The starting design is a nanobody modelled against an MPN domain-containing protein from Chloroflexota.

Target: MSEIDNAFRNIVHKKIIYTVIMKIIIPRLIISKLIEHSLIEDPKECCGYLMGKENEVESIFNCKNIHESPVKRYSVDPLDQISAEKYADENKLDVIAIYHSHTLSQAYPSPTDVSNAVESGWTQPIYVLISLVEKTRPIIRAFNISEDKSVEEVIIEHDGEAYISPTENS

Starting nanobody: QVQLVETGGGLVQPGGSLKLSCAASGSTFNIDLMGWYRQAPGKQRELVATMYTDGSTYSEDSVKGRFTISRDNAKNTVYLQMNSLKPEDTAVYYCNAWVGGPPPIQYWGQGTQVTVSS

Numbering runs sequentially along each chain, without an antibody scheme, and residues belong to the binder unless marked as the target's. L33, L47, Y58, W98 and P104 gather around the target helix bearing P78, L79, Q81 and I82. Y52 hydrogen-bonds to target D77, while P102 and P103 in CDR3 reach target Y74, I98 and W122. All structures and binding effects here come from computation, not experiment.

## Design 1: D32→I, G101→Y

D32 in CDR1 only grazes target I66 and S75, and G101 in CDR3 grazes target N116. Mutating both is predicted to stabilize the complex, and this design becomes the running best. I32 now rests on target P78, and Y101 on target E119 and S120. Both probably bury more surface, though their contributions cannot be separated.

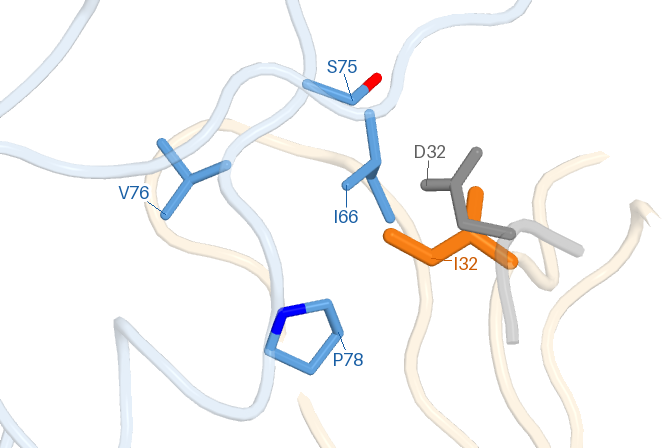
D32→I near target I66 and P78, with the old side chain gray, the new one orange and target residues blue. Throughout, dashed lines are the polar contacts of just the one model drawn; the description keeps to bonds found in a majority of the models.

## Design 2: N30→R

N30 in CDR1 has no lasting contact with the target. The arginine variant is expected to be a stronger binder and is carried forward. R30 forms a salt bridge with target E119, so the gain likely comes from a positive side chain long enough to reach that carboxylate.

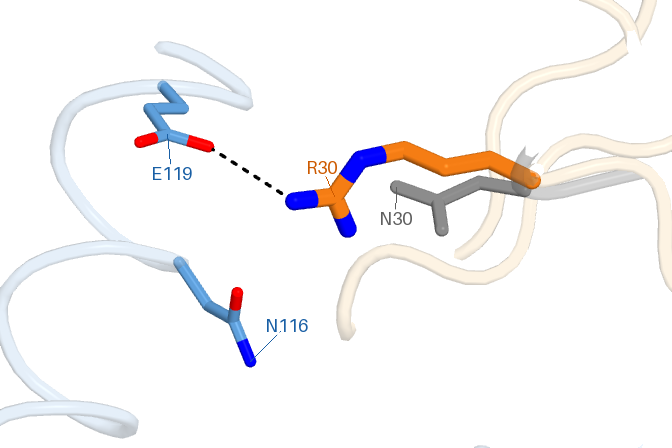
N30→R with target N116 and E119.

## Design 3: W98→F

W98 in CDR3 lies against target P78, Q81 and I82. Phenylalanine is predicted to destabilize the complex, so tryptophan stays. F98 keeps target P78 and I82 but loses target Q81, suggesting that the smaller ring covers less of the helix here.

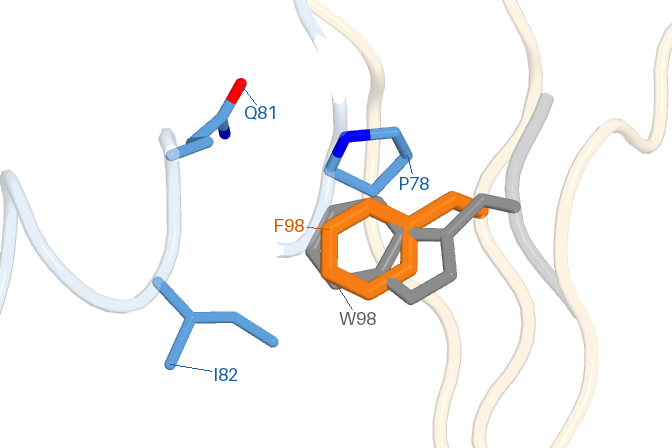
W98→F beside target P78, Q81 and I82.

## Design 4: V99→E, P102→G, P104→S

Within CDR3, V99 has no steady partner, P102 touches target Y74 and N116, and P104 touches target V76, P78 and Q81. Together the mutations are predicted to stabilize the complex, and all three join the running best.

G102 makes a backbone-to-backbone hydrogen bond with target V76. S104 also bonds to that residue's backbone, and through its own backbone to target Q81, while E99 finds no steady contact. Proline lacks an amide hydrogen and restricts the chain, so replacing it plausibly frees the loop to pair with the target.

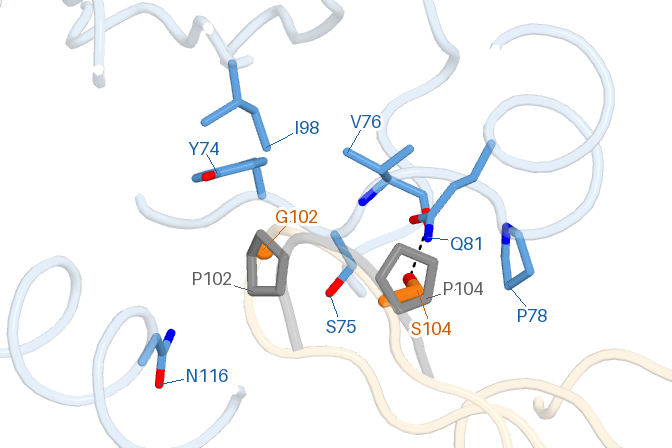
P104→S and P102→G near target Y74, V76 and Q81.

## Design 5: I32→A, G102→N, P103→F

I32 contacts target I66 and P78, G102 bonds to target V76, and P103 nestles against target Y74, I98 and W122. A much weaker binder is expected, and Design 4 remains the running best. The model cannot place this variant reliably. Crowding in CDR3 and lost packing in CDR1 are both possible causes.

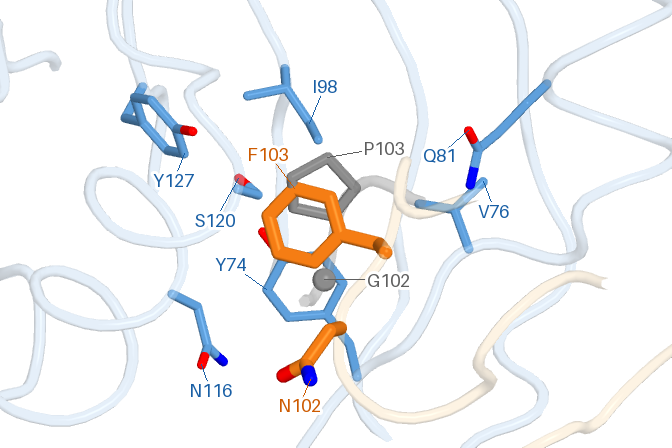
P103→F and G102→N with target Y74, V76 and I98.

## Design 6: L33→V, G100→E, S104→G

L33 in CDR1 covers target P78 and L79, G100 brushes target S75, and S104 bonds to target V76 and Q81. This set is predicted to destabilize the complex severely and is dropped. The binder shifts, V33 misses target L79, and G104 loses both hydrogen bonds. E100 lands near target E68, where repulsion between like charges may add to the cost.

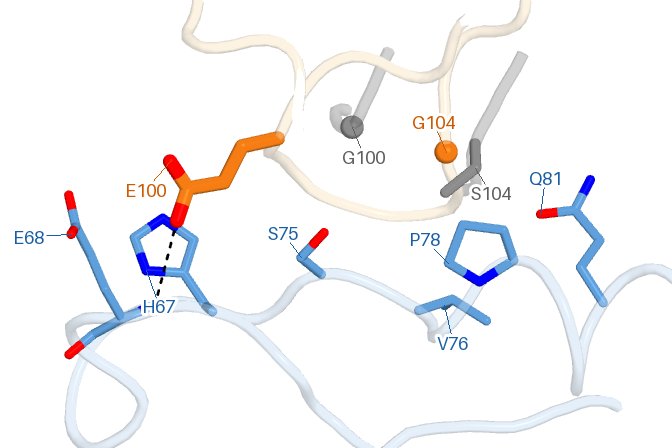
S104→G and G100→E near target E68, V76 and Q81.

## Design 7: Y52→F

Y52 in CDR2 leans on target I66 and D77, hydrogen-bonding to the latter. With phenylalanine, the design is expected to be a far weaker binder, so tyrosine is retained. No dependable arrangement emerges, but because only the hydroxyl is removed, its bond to target D77 is probably important.

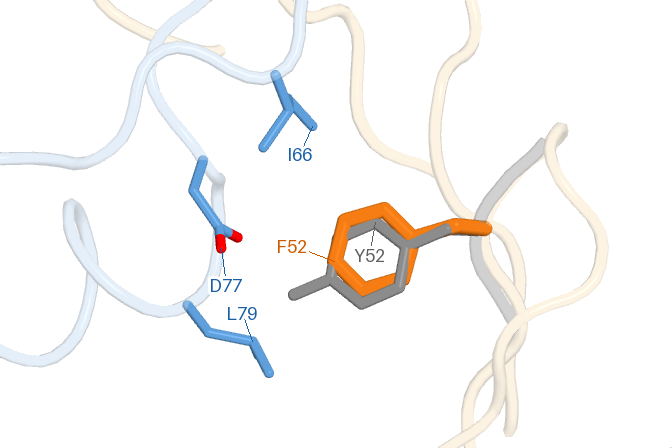
Y52→F laid onto the earlier design's pose, with target I66, D77 and L79.

## Design 8: S104→Q, I105→T

S104 bonds to target V76 and Q81, and its CDR3 neighbor I105 rests on target S120. The prediction is a greatly destabilized complex, and neither mutation is kept. The binder's placement is too uncertain for contacts to explain why.

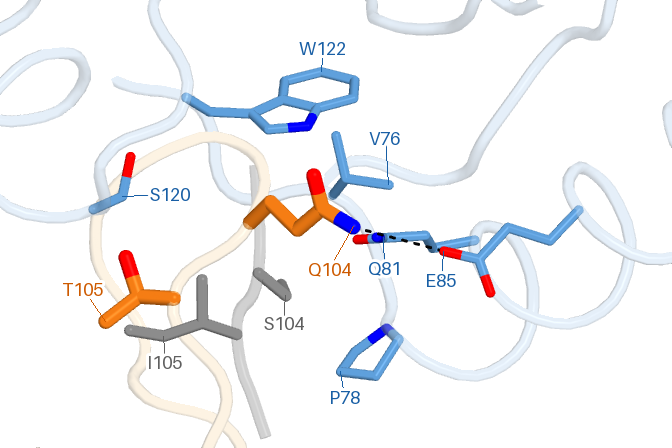
S104→Q and I105→T near target V76, Q81 and S120.

## Design 9: G100→P, S104→L, I105→V

G100 skims target S75, S104 holds target V76 and Q81, and I105 meets target S120. This combination is expected to bind much more weakly and is set aside. In a shifted pose, L104 lies against target V76, P78 and Q81 and makes a backbone hydrogen bond to target W122, while V105 still meets target S120. These contacts apparently do not repay the loss of serine's bonds and the R30 salt bridge.

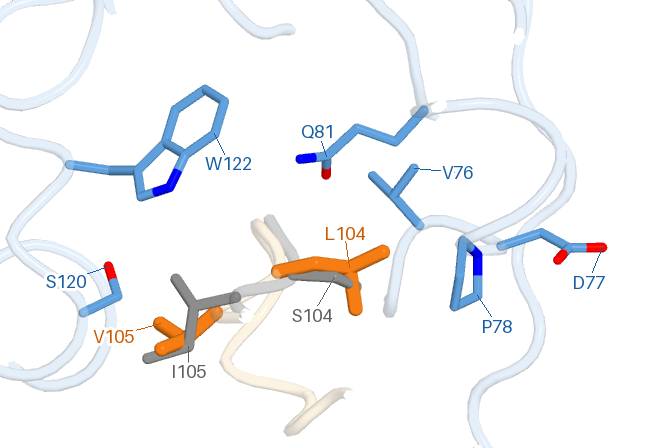
S104→L and I105→V with target V76, Q81, S120 and W122.

## Design 10: R30→H

In the running best, R30 pairs with target E119 and hydrogen-bonds to target N116. Histidine is predicted to destabilize the complex sharply, so arginine stays. H30 makes no lasting contact, and P103 loses target Y74. Shorter and mostly uncharged at neutral pH, histidine probably cannot replace either arginine interaction.

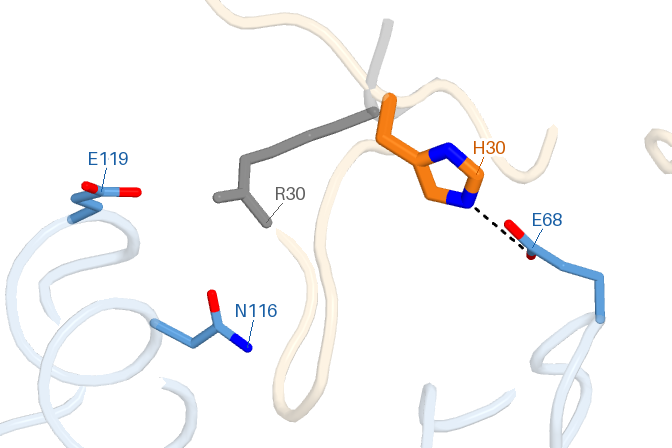
R30→H near target N116 and E119.

## Design 11: G102→M

G102 pairs with the backbone of target V76. The methionine variant is expected to be a much weaker binder and is discarded. It has no reliable modelled position, but a reasonable inference is that such close backbone pairing leaves little room for a side chain.

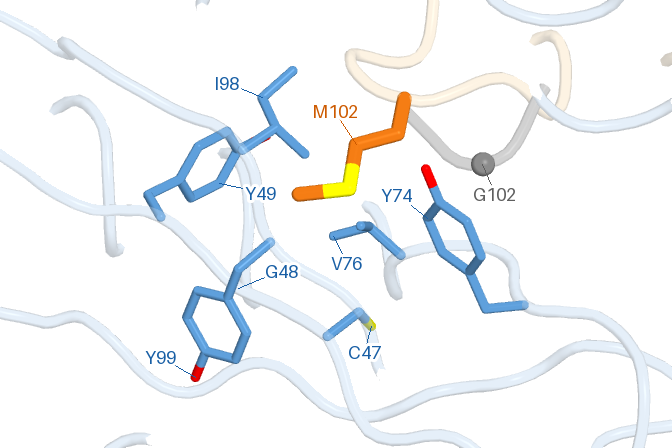
G102→M among target Y49, Y74, V76 and I98.

## Design 12: Y52→K, Y101→A, P103→L

Y52 engages target I66 and D77, Y101 covers target N116, E119 and S120, and P103 meets target Y74, I98 and W122. Strong destabilization is predicted, leaving the running best unchanged. K52 forms a salt bridge with target D77, and L103 keeps target I98 and W122. However, the binder moves, A101 makes only glancing contacts, and R30 loses its salt bridge. The new charge pair seems insufficient to offset these losses.

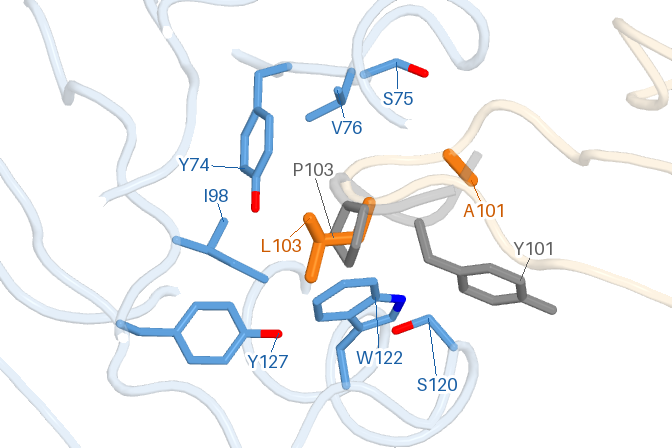
P103→L and Y101→A near target Y74, I98, S120 and W122.

## Design 13: R30→N, Y101→G, G102→P

R30 and Y101 both engage target N116 and E119, while G102 bonds to target V76. Restoring their starting residues is expected to give a far weaker binder, so Design 4 stands. The pose changes, N30 has no steady partner, and G101 merely brushes target S75. P102 gains hydrophobic contacts but lacks the backbone bond, and appears to displace P103 from target Y74 and I98.

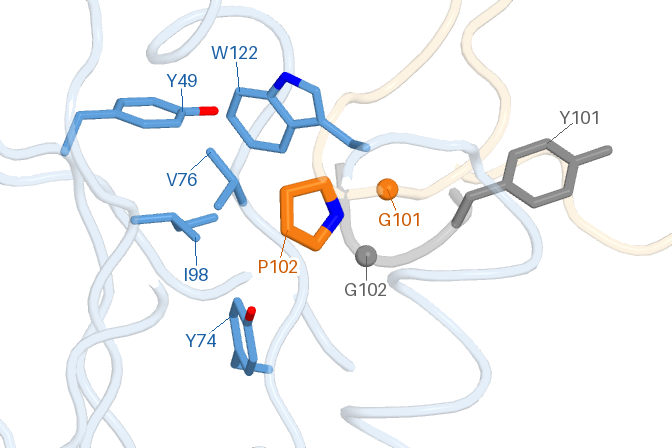
G102→P and Y101→G, with the old binder laid onto the new pose, near target Y74, V76 and I98.

## Design 14: I105→L

I105 sits against target S120. Its isomer leucine is predicted to destabilize the complex and is not adopted. L105 touches the same residue, so the contacts do not explain the difference.

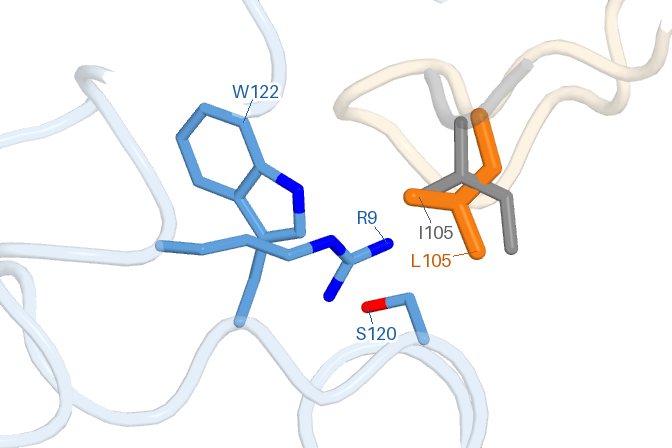
I105→L beside target S120 and W122.

## Design 15: R30→L, T50→A, S104→Y

R30 bonds to target N116 and E119, T50 in CDR2 grazes target L79, and S104 bonds to target V76 and Q81. The expected result is a weaker binder, and the running best holds. Neither L30 nor A50 makes steady contact, and Y101 loses target N116 and E119. Y104 keeps the bond to target V76, and packing elsewhere on target L79 and Q81 increases, which may cushion the losses.

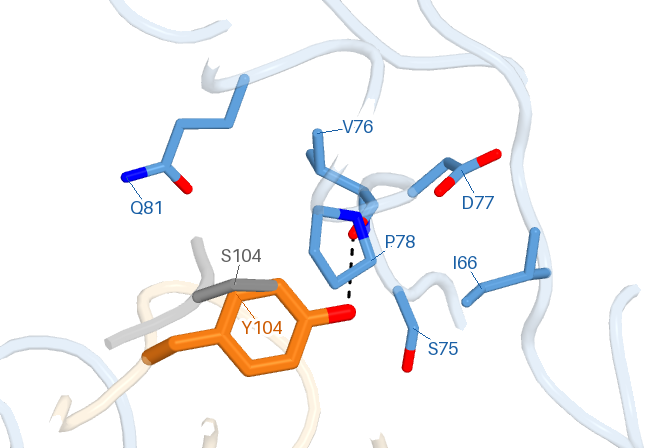
S104→Y with target V76, P78 and Q81.

## Design 16: F29→S, D54→S, W98→F

F29 in CDR1 and D54 in CDR2 have no steady target contacts, while W98 now touches target P78 and I82. The three mutations are predicted to stabilize the complex and are kept.

Neither serine engages the target, and F98 retains both helix contacts. Elsewhere, I32 loses target I66, P103 loses target Y74, and S104 loses its bond to target V76, so the contacts do not account for the gain. W98→F alone is unfavorable in Design 3, but here tryptophan has no contact with target Q81 to give up, which may lower the cost.

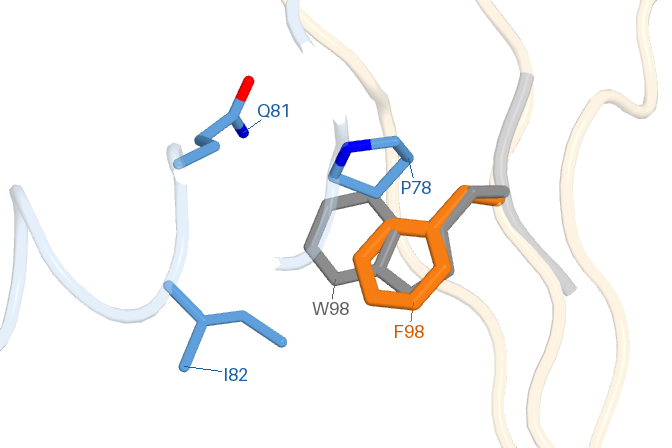
W98→F against target P78, Q81 and I82.

## What this target wants

Design 16 is the best overall, and is expected to be a far stronger binder than the start. It carries F29→S, N30→R, D32→I, D54→S, W98→F, V99→E, G101→Y, P102→G and P104→S.

Final nanobody: QVQLVETGGGLVQPGGSLKLSCAASGSTSRIILMGWYRQAPGKQRELVATMYTSGSTYSEDSVKGRFTISRDNAKNTVYLQMNSLKPEDTAVYYCNAFEGYGPSIQYWGQGTQVTVSS

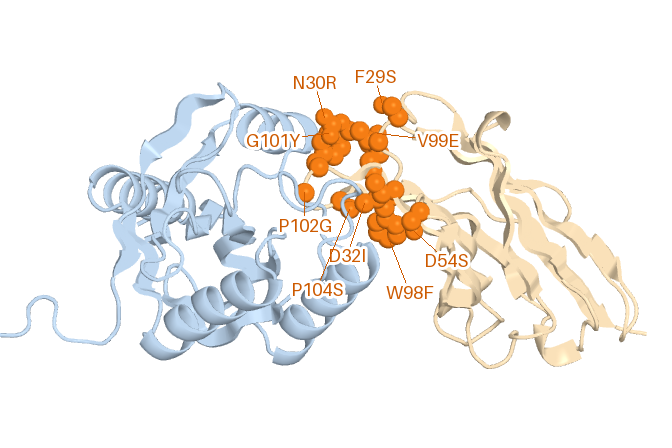
The final complex, with the target pale blue, the binder pale orange and side chains that differ from the start as orange spheres.

The predictions favor hydrophobic cover for target P78, L79 and I82, supplied by I32, L33, L47 and an aromatic ring at position 98. Around that patch, single mutations support three specific choices: arginine at 30 for target E119, tyrosine at 52 for target D77, and glycine at 102 for backbone pairing with target V76. Isoleucine is also preferred to leucine at 105, against target S120.

Evidence from combined mutations is less direct. It favors tyrosine at 101 over target N116, E119 and S120, proline at 103 against target I98 and W122, and a small, polar serine at 104 near target Q81. The predictions argue against removing the Y52 hydroxyl, shortening R30, adding a side chain at 102 and, more tentatively, placing negative charge near target E68.